# A nanobody against a Ner winged helix-turn-helix domain

The binder covers a surface that brings the two ends of the target chain together: the N-terminal loop and adjoining helix on one side, and a pair of later helices with their connecting turn on the other. Hydrophobic side chains lie here among charged ones. The target is a Ner winged helix-turn-helix DNA-binding domain-containing protein from Gammaproteobacteria, and the binder is a nanobody.

Target sequence: MMQQDWQSADIIAALKKRGTLLTAVSRNAGLASSTLTNALNRRWPKGERLIAEALGIAPEQIWPSRYR

Starting nanobody: QVQLQESGGGLVQAGGSLRLSCAASRSIFETHAMNWYRQPPGMQRELVATIFLPGIARYADSVKGRFTISRDRARNTVYLQMNSLKPEDTGVYYCNAKRWSARYDRNIDYWGQGTQVTVSS

Folding the sequences together gives this model.
Amino acid sequence: MMQQDWQSADIIAALKKRGTLLTAVSRNAGLASSTLTNALNRRWPKGERLIAEALGIAPEQIWPSRYR
Amino acid sequence: QVQLQESGGGLVQAGGSLRLSCAASRSIFETHAMNWYRQPPGMQRELVATIFLPGIARYADSVKGRFTISRDRARNTVYLQMNSLKPEDTGVYYCNAKRWSARYDRNIDYWGQGTQVTVSS
Repeated sequence: MMQQDWQSADIIAALKKRGTLLTAVSRNAGLASSTLTNALNRRWPKGERLIAEALGIAPEQIWPSRYR
Repeated sequence: QVQLQESGGGLVQAGGSLRLSCAASRSIFETHAMNWYRQPPGMQRELVATIFLPGIARYADSVKGRFTISRDRARNTVYLQMNSLKPEDTGVYYCNAKRWSARYDRNIDYWGQGTQVTVSS
């Protein structure tokens, strides 16, 4: 029925496996280092797209519940 | 340049099992979600299973509980274990690597050549 959202730990681990960190993705986008953490906690399409690009996975595949 | 190579297809009786393999280059394997698609005779290609880098797997409803997608990071290989095969599982099975691009707002795909699976009754 419903696909599960990735857990924050899975997102962090996947970024590390691609040679980066959430703070680095945030800073490279011109944001404060901790700002992208907000996308883990609540819906924020711009932040979600930044994380998704870094992972190479569409945002709706990472957070199915946010893109119904 | 060929970056994905499927193997393991063949003829099997209904109720049987097959394991498909897809060898990928290291760079593809490390940067893309890996998928299996199938194309039944005379029909459109359809997604069967996906595996993402952290090990999350998703399946089409028609294969849930019968098929298992997995990855072997040491061999840069993705597998599709197909159990309890039915005649309707017959088709050409394609390995696919998919990377999403925010710049183009779309997925960018690489496809294998396909491997034939035939399930006889």

Numbering runs sequentially along each chain and follows no antibody scheme. All structures and changes in binding described here are predictions, not measurements. Each variant is made from, and compared with, the best design so far, which is initially the starting nanobody.

## 1. F52D + W100Y

This variant ranks far lower and has no reliable binding pose. In the starting design, F52 of CDR2 rests against target W6, I57 and Q61, while W100 of CDR3 spreads across target R49, A52, E53 and I57 to P59. Putting a charge beside hydrophobic groups and shrinking a ring could both hurt, but their effects cannot be separated here.

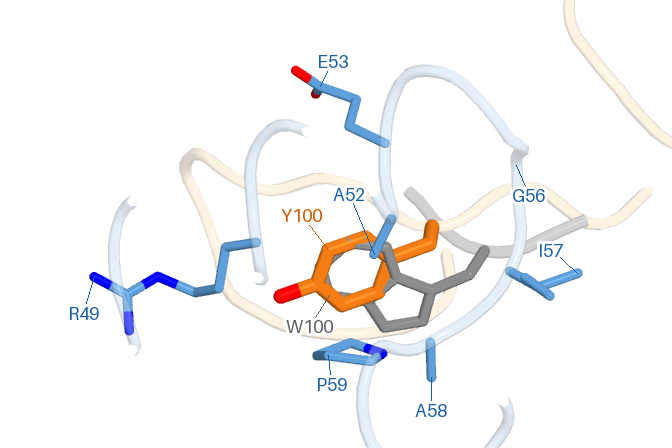
W100Y with target R49, A52, E53 and G56 to P59, the old side chain in gray, the new one in orange and the target's residues in blue. Only one of the repeated predictions is pictured each time, with dashes for its possible hydrogen bonds; a bond that most other predictions lack is treated as absent in the text.

## 2. R58F + R99K

The pair comes out behind in the prediction, with its placement uncertain. R58 in CDR2 hydrogen-bonds to the target's Q4 backbone and to Q61, which a phenylalanine side chain cannot do. R99 in CDR3 lies against target G56 and near R18, and lysine keeps that like-charge pairing.

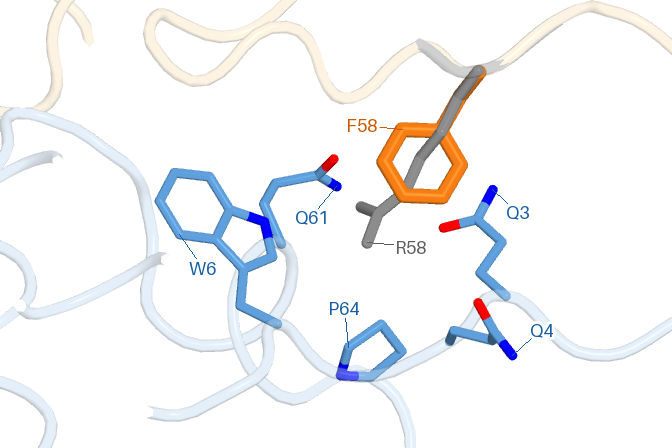
R58F laid onto the earlier design's pose, with target Q3, Q4, W6 and Q61.

## 3. I56T + S101N

Predicted affinity is much lower, and the model finds no convincing complex. I56 in CDR2 leans on target W6 and D10, whereas S101 in CDR3 only grazes E53. Threonine offers the tryptophan less nonpolar surface, a plausible cost, though the asparagine may contribute too.

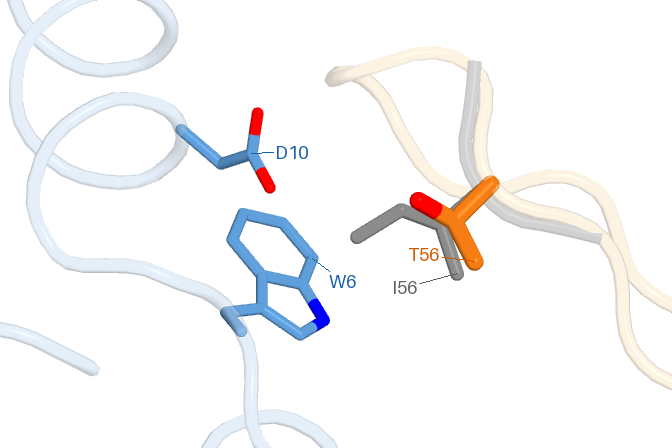
I56T laid onto the earlier design's pose, with target W6 and D10.

## 4. F52W + R99P

These replacements rank far lower and leave the docking unresolved. Tryptophan may be too bulky for F52's place between target W6, I57 and Q61. Proline removes the arginine that meets target G56 and also constrains the CDR3 backbone.

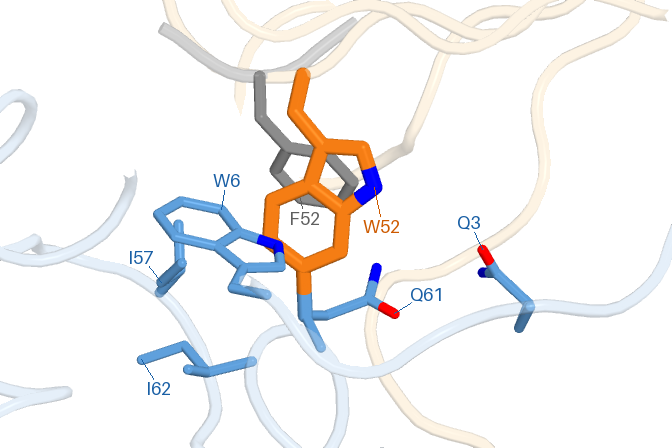
F52W among target W6, I57, Q61 and I62.

## 5. R58P + D105E

The variant falls well behind in the prediction, without a trustworthy pose. Proline cannot supply R58's hydrogen bonds to target Q4 and Q61. D105 in CDR3 forms a salt bridge with target R49, and glutamate keeps the charge but carries it farther out, which may spoil the geometry.

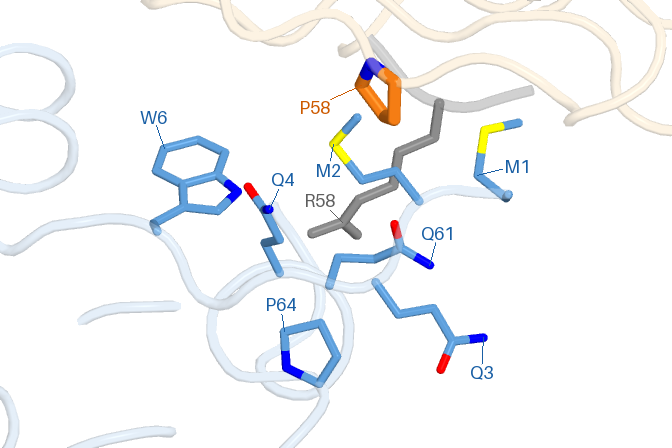
R58P with target M1 to Q4, W6 and Q61.

## 6. L53K + R99I

Predicted affinity is far lower, and no orientation is dependable. L53 in CDR2 sits against target K17, so lysine would bring two positive charges together. Isoleucine at 99 removes a like charge near target R18, but any benefit is invisible in this pair.

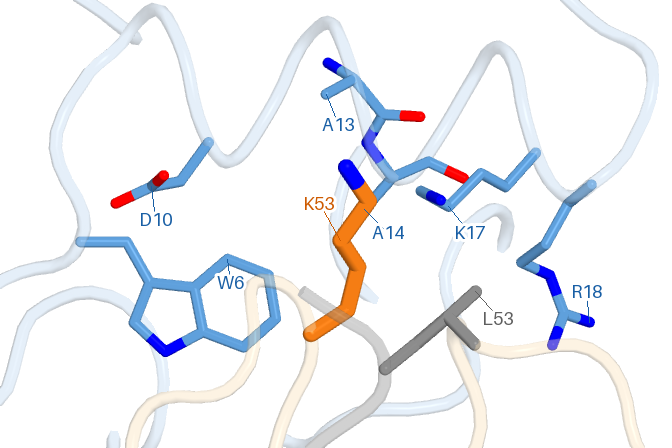
L53K laid onto the earlier design's pose, with target A14, K17 and R18.

## 7. I56M + W100M

The double methionine variant ranks much lower and cannot be placed with confidence. Both positions stay hydrophobic, but a flexible chain probably substitutes poorly for the branched I56 against target W6, or for the flat W100 ring across A52, I57 and P59.

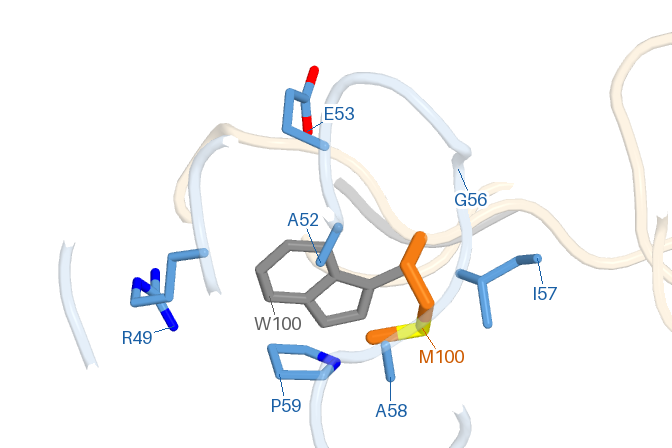
W100M laid onto the earlier design's pose, with target R49, A52, E53, I57 and P59.

## 8. R58F + D105W

This combination comes out far behind in the prediction, again with no settled pose. Neither aromatic side chain can reproduce R58's hydrogen bonds to target Q4 and Q61 or D105's salt bridge to R49. It fares worse than the other R58F variant, suggesting that the replacement at 105 is costlier than R99K.

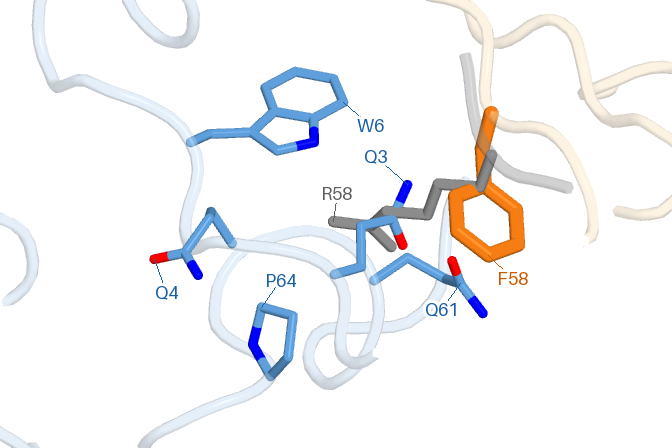
R58F with target Q3, Q4, W6 and Q61.

## 9. E30D + F52D

The two aspartates give a much lower predicted affinity and an uncertain complex. E30 in CDR1 only brushes target R18 and keeps its charge. The likelier culprit is the carboxylate at 52, beside target W6 and I57, although it is not tested alone.

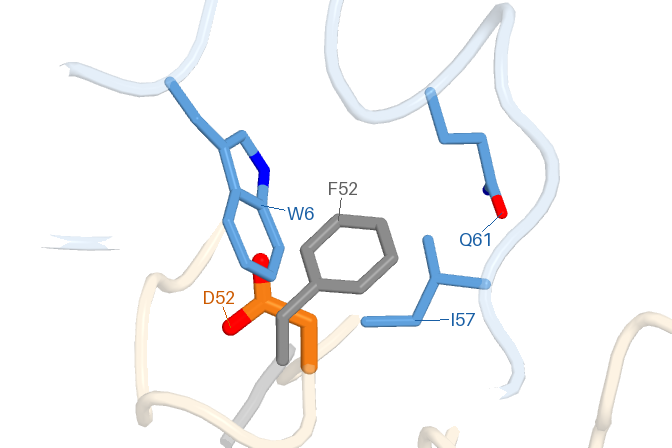
F52D with target W6, I57 and Q61.

## 10. W100Y

Even alone, this replacement ranks far lower, and the pose becomes unreliable. The binder's W100 covers a broad patch from target R49 to P59 while its backbone hydrogen-bonds to that of G56. Tyrosine's smaller ring and polar hydroxyl presumably cannot cover the same ground, which could by itself account for the first variant's result.

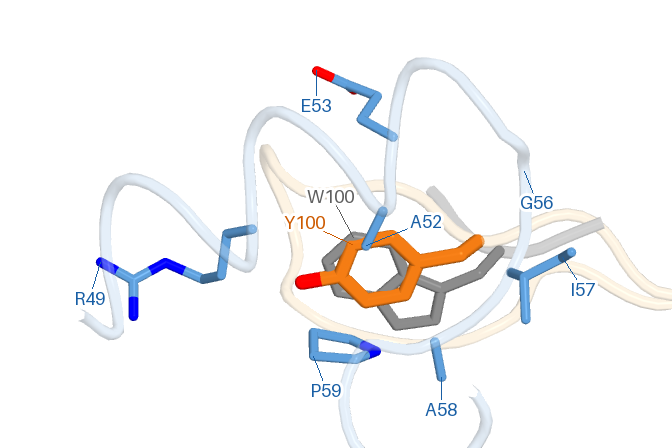
W100Y with target R49, A52, E53 and G56 to P59.

## 11. I56V + D105Q

Although both changes look modest, the variant ranks much lower and lacks a credible docking. Valine has one carbon fewer to offer target W6, and glutamine has no charge to pair with target R49. Either loss might be responsible.

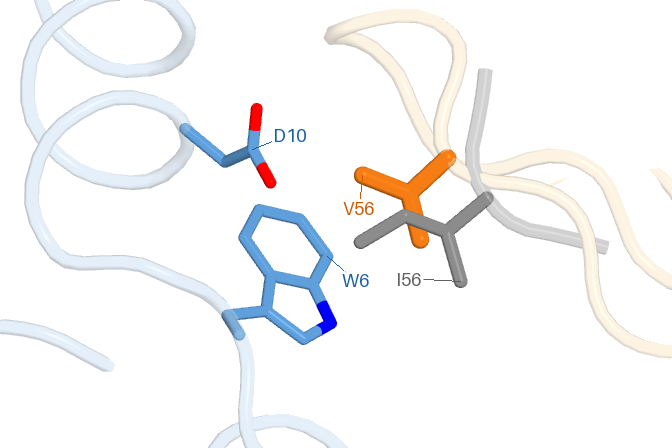
I56V beside target W6 and D10.

## 12. R99D

Predicted affinity is far lower, with no well-defined pose. Reversing the charge near target R18 might be expected to help, so that pairing does not explain the result. The arginine may matter for its contact with target G56 or for the shape of CDR3. The starting design remains the best design so far.

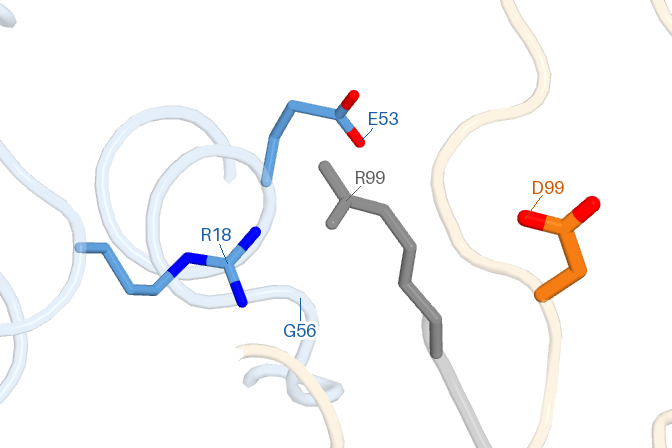
R99D laid onto the earlier design's pose, with target R18, E53 and G56.

## 13. L53A + R58L

This variant comes out behind in the prediction. Alanine at 53 loses the contact with target K17 and just skims R18. Leucine at 58 still meets target Q3 but gives up the hydrogen bonds to Q4 and Q61, and the binder's P54 parts from W6. CDR2 seems to lose grip at several points.

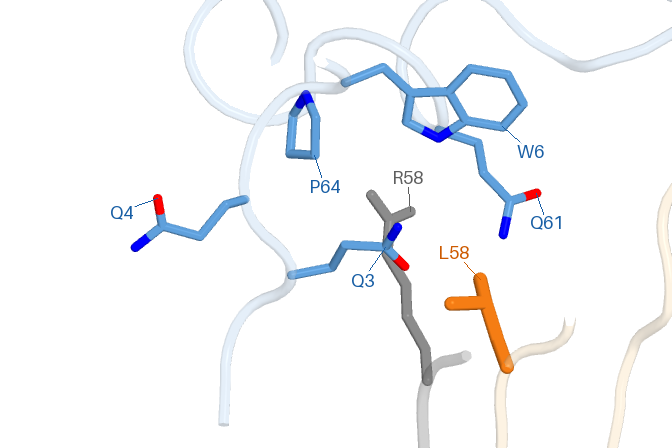
R58L with target Q3, Q4, W6 and Q61.

## 14. F52P + L53V

The pair ranks far higher and becomes the best design so far. Proline at 52 keeps the contacts with target W6 and I57, releases Q61 and gains a backbone hydrogen bond to R18. Valine at 53 nestles against target A14 and R18, where leucine touched K17.

Nearby, a backbone hydrogen bond to target R18 passes from the binder's T31 to E30, while P54 loses its contact with target W6 and R58 its contact with Q3. The smaller, more constrained residues probably let CDR2 settle better against the helix, but neither can be credited separately.

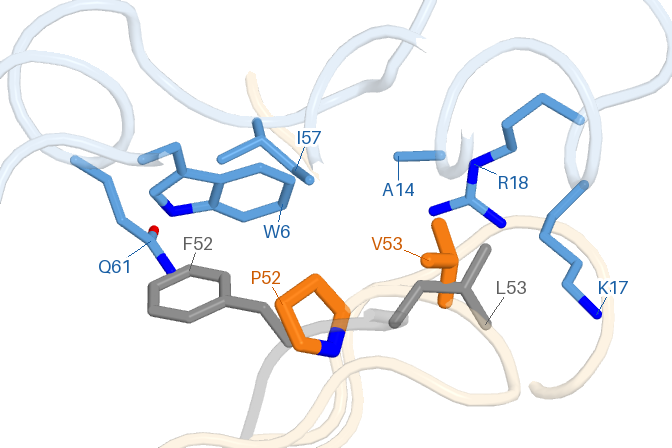
F52P + L53V with target W6, A14, K17, R18, I57 and Q61.

## 15. A102V

Added to the new background, this replacement ranks lower. A102 in CDR3 touches target E53 and hydrogen-bonds to R49 through its backbone. Valine keeps the first contact but loses the bond, perhaps because its branching shifts the loop. A new contact between the binder's K64 and target M1 evidently does not compensate, and alanine stays.

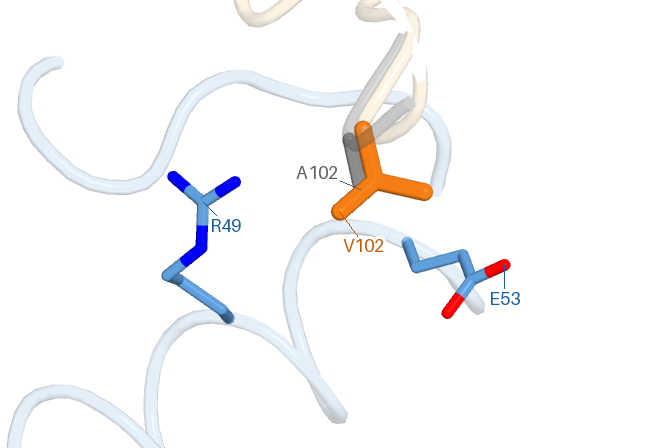
A102V with target R49 and E53.

## 16. A33Q

Predicted affinity is higher, and the replacement is carried forward with F52P + L53V. A33 in CDR1 makes only glancing contact with target R18. Glutamine reaches across to lie against target I57 and hydrogen-bond to Q61. Its methylenes and amide suit this mixed patch, and it may be using room vacated by F52.

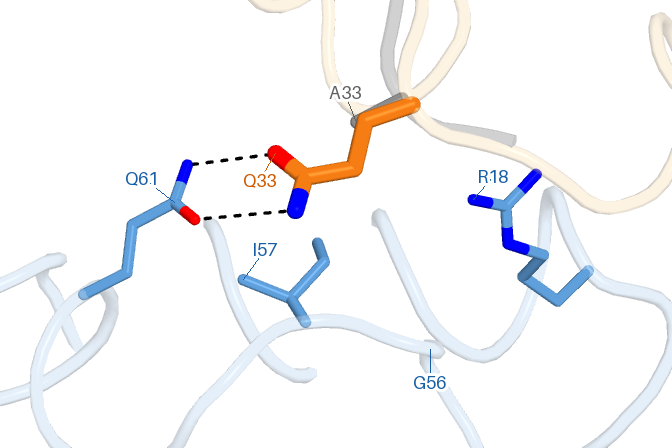
A33Q with target R18, G56, I57 and Q61.

## 17. E30W

The variant comes out far behind in the prediction. The backbone hydrogen bond from position 30 to target R18 disappears, and tryptophan makes only marginal contact in return. The binder's framework R71 is no longer close to R18 either, which relieves a like-charge pairing but suggests that this edge of the interface has shifted. E30 is retained.

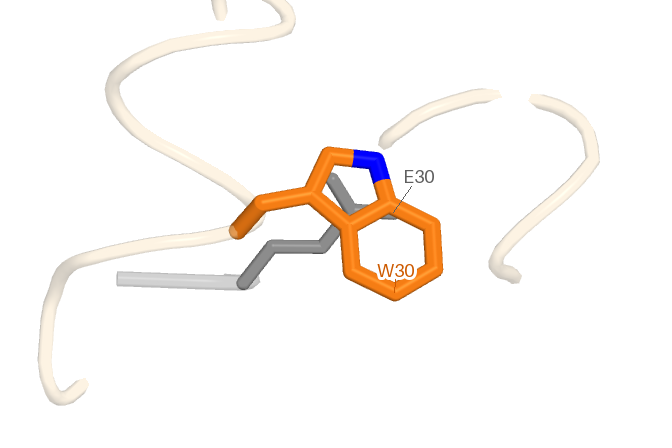
E30W, with no target residue close enough to be drawn.

## What the target wants from a binder

The best design overall carries A33Q + F52P + L53V. It ranks far higher than the start, and its interface is predicted with confidence.

Final nanobody: QVQLQESGGGLVQAGGSLRLSCAASRSIFETHQMNWYRQPPGMQRELVATIPVPGIARYADSVKGRFTISRDRARNTVYLQMNSLKPEDTGVYYCNAKRWSARYDRNIDYWGQGTQVTVSS

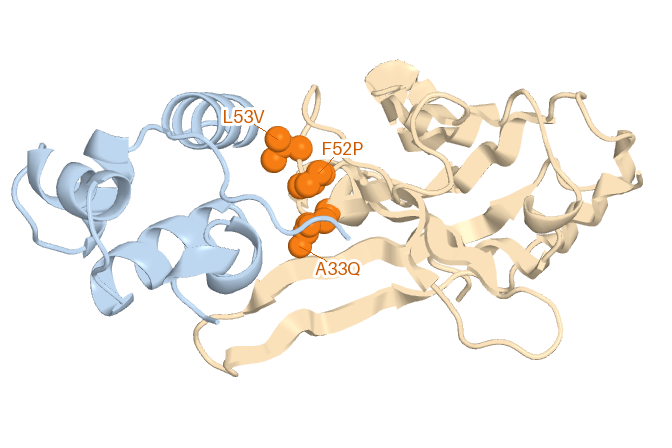
The whole final complex, with the target in pale blue, the binder in pale orange and the side chains that differ from the start as orange spheres.

In CDR3, the predictions favor tryptophan at 100, covering the target's A52, I57 and P59 patch, and a small alanine at 102, whose backbone bonds to R49. They also favor arginine at 99 over aspartate, despite its proximity to target R18. In the final model that arginine hydrogen-bonds to the target's E53 backbone.

In CDR2 and CDR1, they favor the compact P52 and V53 pair against target W6, A14, R18 and I57, with glutamine at 33 reaching Q61. Glutamate at 30 preserves a backbone bond to target R18.

The binder's I56 against target W6, R58 bonding to the Q4 backbone and D105 pairing with R49 also look worth keeping, though each is changed only alongside another replacement.

The predictions argue against a smaller ring at 100, charge reversal at 99, branching at 102 and a bulky aromatic at 30. With less certainty, they also discourage aspartate or tryptophan at 52 and lysine at 53.